# Mutating a nanobody against a HEPN domain-containing protein

The target, a HEPN domain-containing protein, has the sequence: MDNSLLDYCNEMASITSSYPDLQNRNIVGRAYYHAFHHAKFHLDSRLDWIQTTTKGGVHMQLYSKLKGYDKEVSSITKLNAEKLYSKLNALKKLRTRADYKLESVITKEIANFSIEESKRISELFIEI

The starting binder, a nanobody, has the sequence: EVQLVESGGGLVQAGGSLRLSCVASGIDIEDETLAWYRQPPGNERDWVATIQEFSPRYADSVKGRFTVSRDNAKNTLYLQMNSLEPEDTATYYCWDVSYDIWGQGTLVTVSS

The site is largely helical. Target A90, L94, I110 and F113 form a hydrophobic patch, bordered by polar residues including S86, K87, R97, E109, E117 and R120. The binder approaches it with all three complementarity-determining regions (CDRs) and with framework Y37 and W102. Numbering is sequential along each chain and follows no antibody scheme.

All structures and effects on binding are computed, and none has been tested experimentally. Each round mutates the baseline, the best design so far.

## Round 1: E53K/R57K

E53K/R57K in the binder is predicted to leave binding about as it is, so the baseline stays. In CDR2, position 53 loses its hydrogen bond to target S86. K57 still packs against target R120, giving up both a salt bridge to E117 and an unfavorable approach to K87, changes that may offset each other.

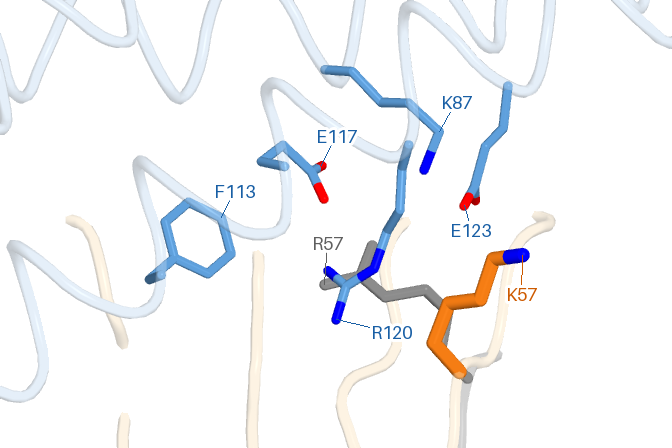
R57K near target K87, E117 and R120, with the old side chain gray, the new one orange and target residues blue. Here and below, any dashes link polar atoms that lie close in one sampled model; the discussion ignores those that don't recur across predictions.

## Round 2: Q52F/R57Y/S98F

Q52F/R57Y/S98F is expected to weaken binding greatly. No reliable pose emerges. Phenylalanine cannot reproduce the side-chain hydrogen bonds of Q52 to target S86, K87 and E117, nor tyrosine the R57 salt bridge, but the three effects cannot be separated.

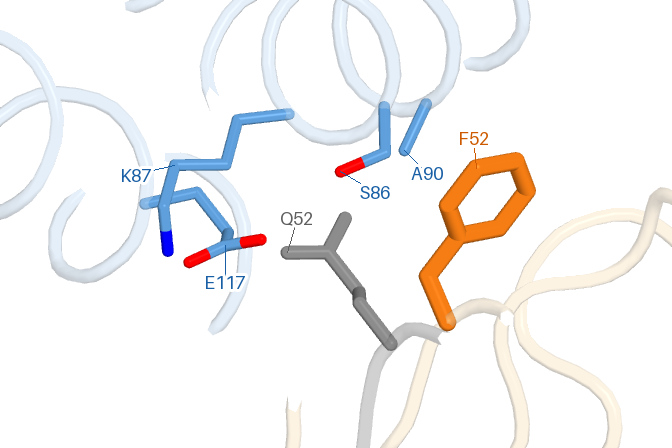
Q52F beside target S86, K87, A90 and E117.

## Round 3: T33W/F54Y

For predicted binding, T33W/F54Y is highly beneficial, and it becomes the baseline. In CDR1, T33 reached only target F113, whereas the broad indole of W33 also covers S86, K87, A90 and E117 and hydrogen-bonds to S86. In CDR2, F54 had no stable contact, while Y54 lies against target L79, E82 and K83 and hydrogen-bonds to E82. Either ring, or both, may account for the gain.

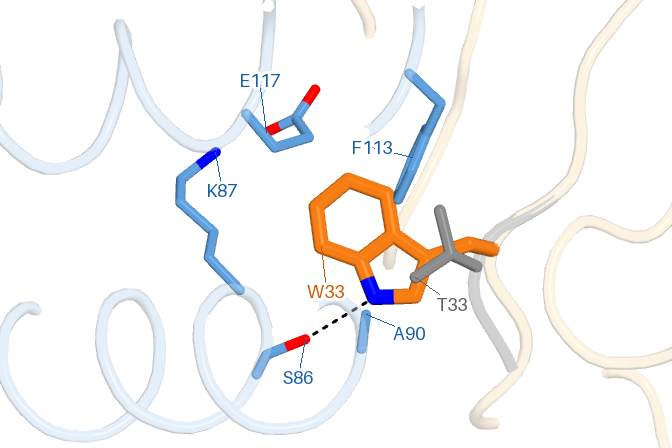
T33W among target S86, K87, A90, F113 and E117.

## Round 4: W33L/Y99Q

Should W33L/Y99Q be adopted, the target is predicted to be held far more weakly. The complex cannot be modeled with confidence. Y99 in CDR3 only grazed target R97, so replacing the broad W33 ring with a smaller leucine is the likelier cause.

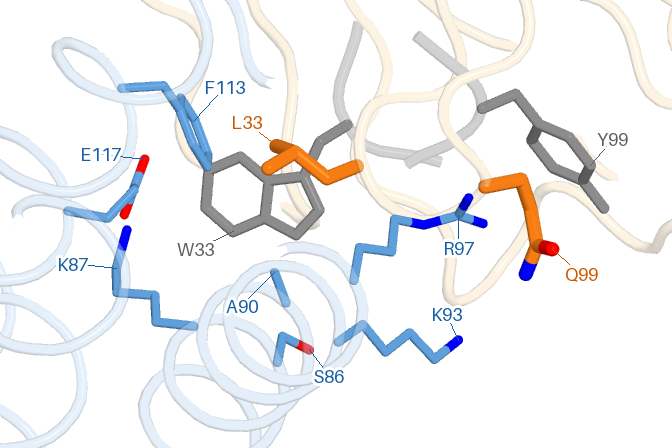
W33L/Y99Q with target S86, A90, R97 and F113.

## Round 5: Q52Y/S98L/D100N

Predicted affinity for the Q52Y/S98L/D100N variant goes up, making it the new baseline. In CDR3, L98 retains the backbone hydrogen bond to target R97 and adds hydrophobic packing on A90 and L94, a plausible source of the gain. Y52 packs on target S86 in place of a hydrogen bond, and N100 rests on I110 as D100 did. The improvement comes despite W33 and Y54 losing their hydrogen bonds.

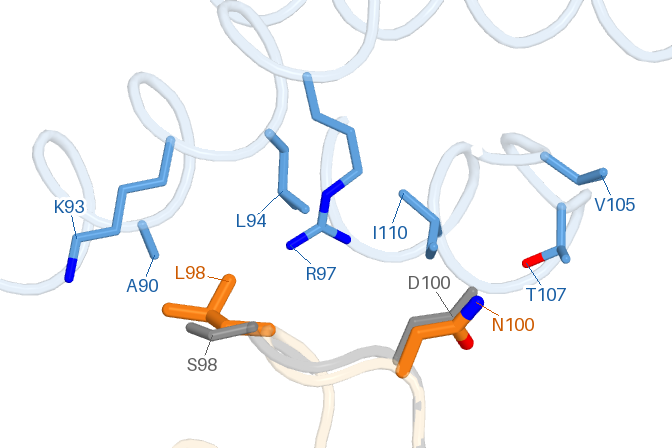
S98L/D100N near target A90, L94, R97 and I110.

## Round 6: S55G/P56T/Y99E

Modeling suggests that, with S55G/P56T/Y99E, the binder loses much of its affinity. CDR2 positions 55 and 56 make no lasting target contact before or after, and E99 only brushes target R97. Binder Y52 stops packing on target S86, hinting at a change in loop shape.

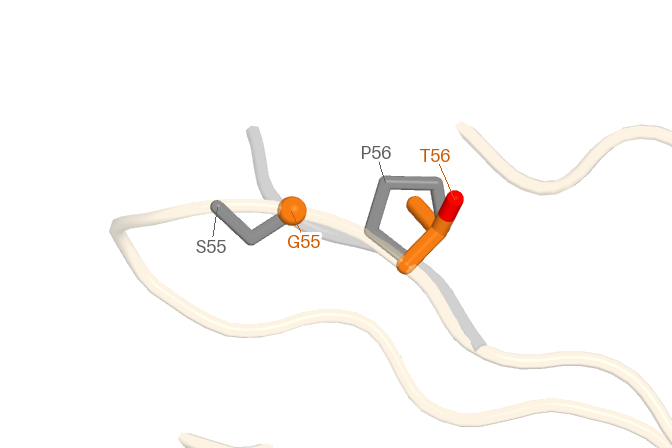
S55G/P56T, with no target residue close enough to draw.

## Round 7: S55G/P56T

S55G/P56T in the binder sharply weakens predicted binding, so the previous loss does not require Y99E. Again neither position engages the target, and Y52 shifts from target S86 toward E117. Introducing glycine while removing proline may leave CDR2 too flexible.

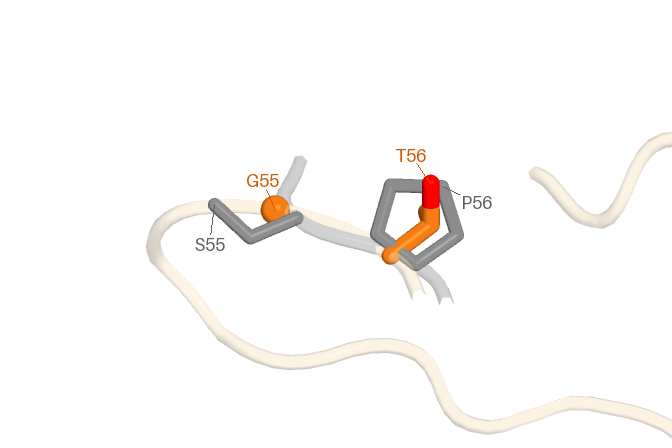
S55G/P56T, with no target residue within drawing range.

## Round 8: R57D/W95R/L98W

R57D/W95R/L98W is expected to impair binding severely. The variant finds no dependable pose. It reverses the charge at 57, puts a charge where W95 in CDR3 packed on target E109 and I110, and may crowd A90 and L94 with tryptophan.

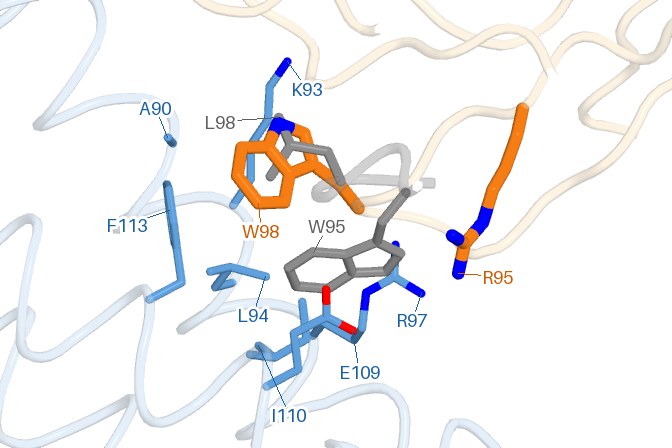
W95R/L98W facing target A90, L94, E109 and I110.

## Round 9: W33F/L98I

For binding, W33F/L98I is predicted to be detrimental. I98 preserves the contacts of leucine, while F33 keeps target K87, A90 and F113 but no longer reaches S86 or E117. The smaller ring is therefore the more probable cause.

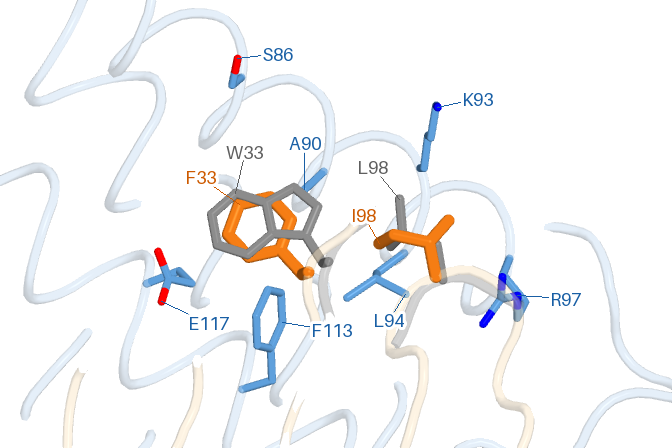
W33F/L98I beside target S86, A90, L94, F113 and E117.

## Round 10: T50S/Y52F/R57P

Should T50S/Y52F/R57P be adopted, a much weaker hold on the target is expected. No convincing complex forms in the model. T50 had only marginal contact with target F113, and F52 lacks just a hydroxyl. Proline at 57 is the most drastic change, removing the side chain that lay against target R120 and possibly distorting CDR2.

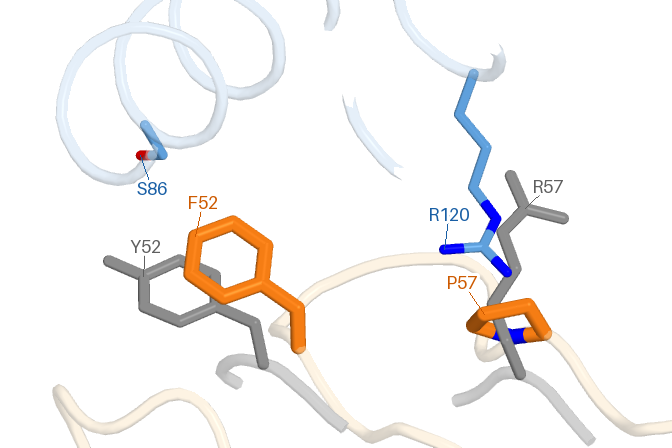
Y52F/R57P near target S86 and R120.

## Round 11: W95N/N100I

Predicted affinity for W95N/N100I drops steeply. The binder's placement becomes uncertain. Isoleucine could in principle pack on target I110 as N100 did, but asparagine is probably too small and polar to replace W95 against E109 and I110.

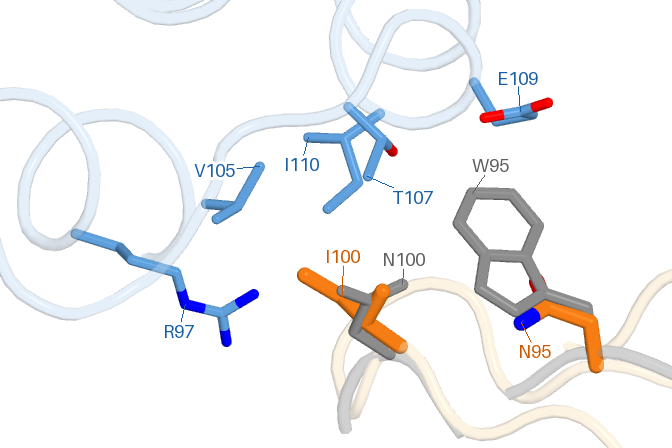
W95N/N100I laid onto the baseline pose, near target E109 and I110.

## Round 12: W33V/Y52Q

Modeling indicates that W33V/Y52Q costs the binder affinity. Q52 regains hydrogen bonds to target S86, but V33 touches only F113. The restored bonds apparently cannot make up for the surface that the two rings covered.

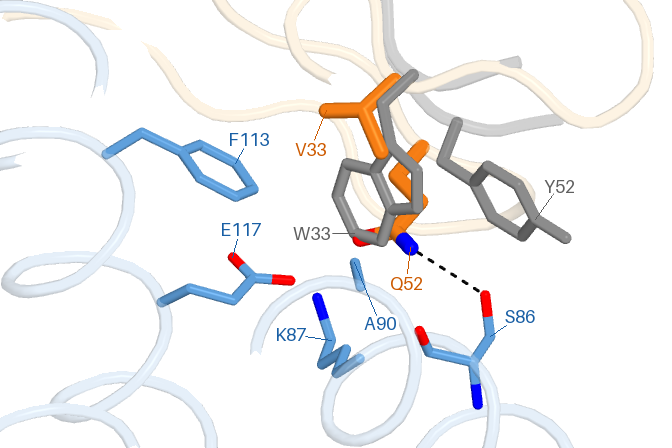
W33V/Y52Q with target S86, K87, A90, F113 and E117.

## Round 13: Y52S/R57F/V97D

Y52S/R57F/V97D in the binder greatly weakens predicted binding. No trustworthy pose results. Binder V97 in CDR3 packed on target F113, where a charged aspartate would be costly to bury, although losing the Y52 ring or the R57 charge may also matter.

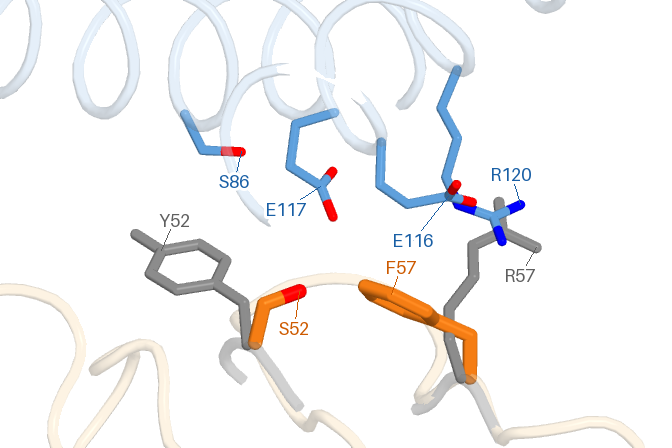
Y52S/R57F laid onto the baseline pose, near target S86, E116, E117 and R120.

## Round 14: I29V/E53K/S55G

I29V/E53K/S55G is expected to improve binding and is carried forward as the baseline. None of these CDR1 and CDR2 positions contacts the target steadily, before or after, so the effect seems indirect. Y52 gains packing on target K87, Y54 recovers its L79 contact and E82 hydrogen bond, and R57 no longer approaches the like-charged K87. Since G55 is tolerated here, P56T, alone or together with glycine, probably caused the losses in rounds 6 and 7.

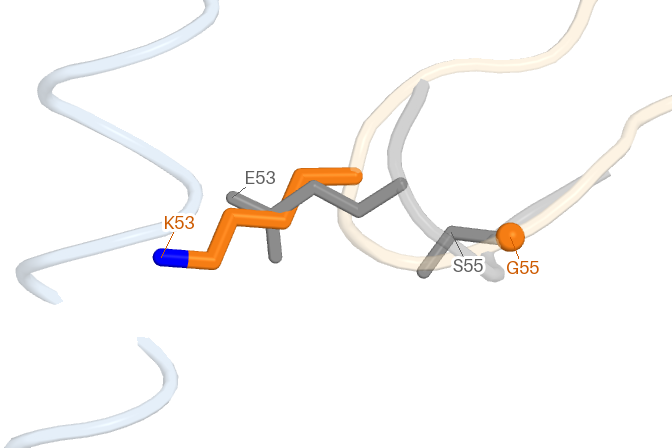
E53K/S55G, with no target residue near enough to show.

## Round 15: Y52R/R57L/N100L

For predicted binding, Y52R/R57L/N100L is strongly detrimental. The model yields no credible pose. R52 would bring positive charge toward target K87, and L57 cannot form the baseline's salt bridges to E116 and E117. The effect of L100 beside target I110 remains unresolved.

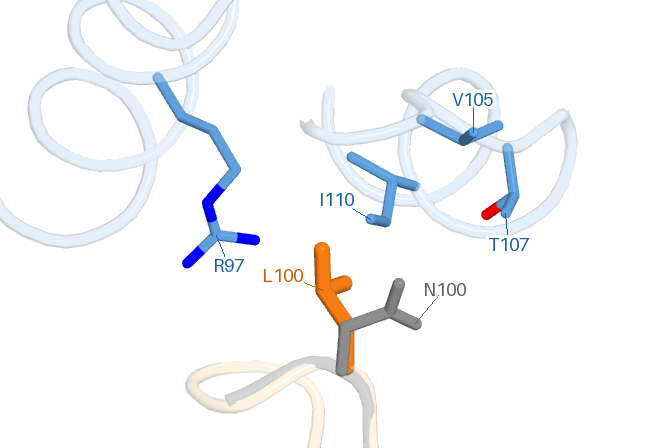
N100L laid onto the baseline pose, near target R97, V105, T107 and I110.

## Round 16: W33Y/R57K/W95N

Should W33Y/R57K/W95N be adopted, the modeled grip on the target is far weaker. Y33 retains only target F113, K57 bridges to E116 but not E117, and N95 loses contact with E109 and I110. The pose shifts, moving framework Y37 from target E109 to T107 and breaking the salt bridge between binder E44 and target K108. The two tryptophans may thus help hold the binder in register.

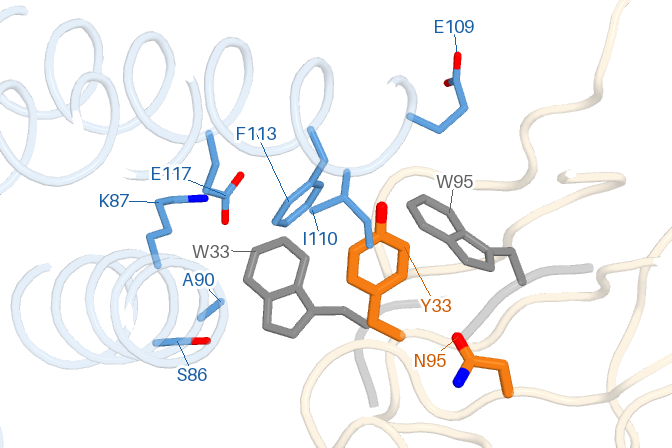
W33Y/W95N among target A90, E109, I110 and F113.

## Round 17: Y52V/L98S

Predicted affinity for Y52V/L98S falls sharply. No pose is well supported. Both side chains shrink, presumably uncovering target S86 and K87 at one position and A90 and L94 at the other.

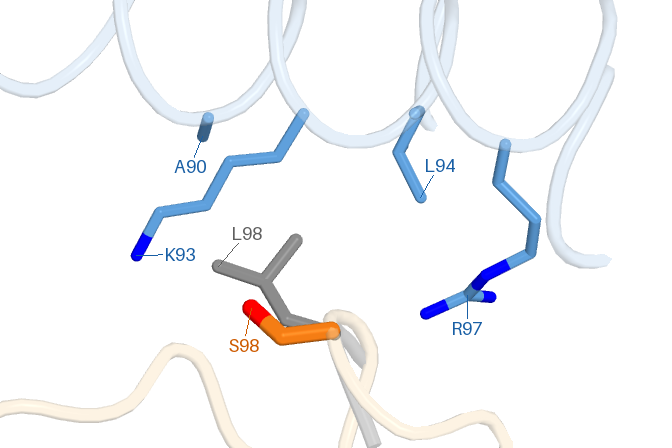
L98S beside target A90, K93, L94 and R97.

## Round 18: W33F/Y52I

Modeling suggests that the binder loses affinity with W33F/Y52I. F33 covers only target A90 and F113, I52 scarcely reaches K87, and Y54 loses its hydrogen bond to E82. As in round 9, phenylalanine appears to be an incomplete substitute for W33.

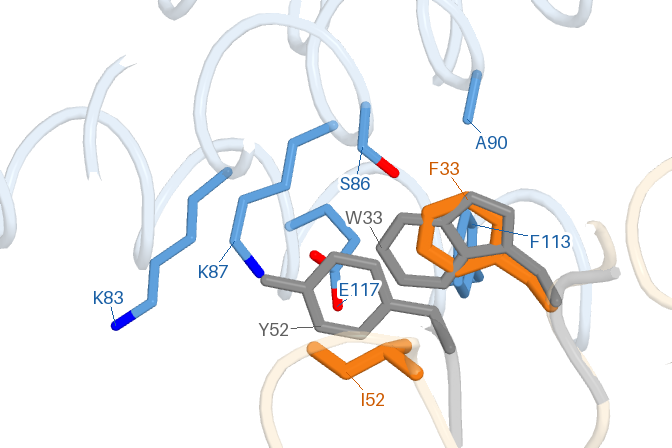
W33F/Y52I near target S86, K87, A90 and F113.

## The resulting design

The best design is the round 14 baseline, which carries I29V/T33W/Q52Y/E53K/F54Y/S55G/S98L/D100N. Its interface is modeled with confidence, and it is predicted to bind far better than the starting nanobody.

Its sequence is: EVQLVESGGGLVQAGGSLRLSCVASGIDVEDEWLAWYRQPPGNERDWVATIYKYGPRYADSVKGRFTVSRDNAKNTLYLQMNSLEPEDTATYYCWDVLYNIWGQGTLVTVSS

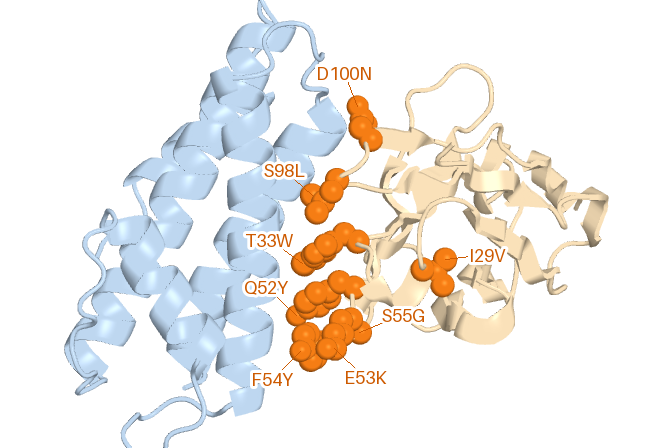
The final complex, with the target pale blue, the binder pale orange and side chains that differ from the start as orange spheres.

## What the target wants from a binder

The predictions favor broad, hydrophobic coverage of the helices. Binder position 33 is best served by tryptophan, which spans target S86, K87, A90, F113 and E117. In CDR3, W95 covers target E109 and I110, V97 meets F113, and a medium aliphatic side chain at 98 fits A90 and L94 while its backbone bonds to R97. N100 adds packing on target I110.

Around this core, the models favor tyrosines at 52 and 54, against target S86 and K87 and against L79, E82 and K83, respectively. A positive charge at 57 suits target E116 and E117 despite nearby R120. Framework Y37 and W102 pack on target E109, and E44 pairs with K108.

The predictions argue against shrinking W33 or Y52, placing polar or charged side chains at 95 or 97, and removing the positive charge at 57. They also favor keeping P56, which may shape CDR2 without touching the target. Because every round combines mutations, these preferences for individual positions remain inferences.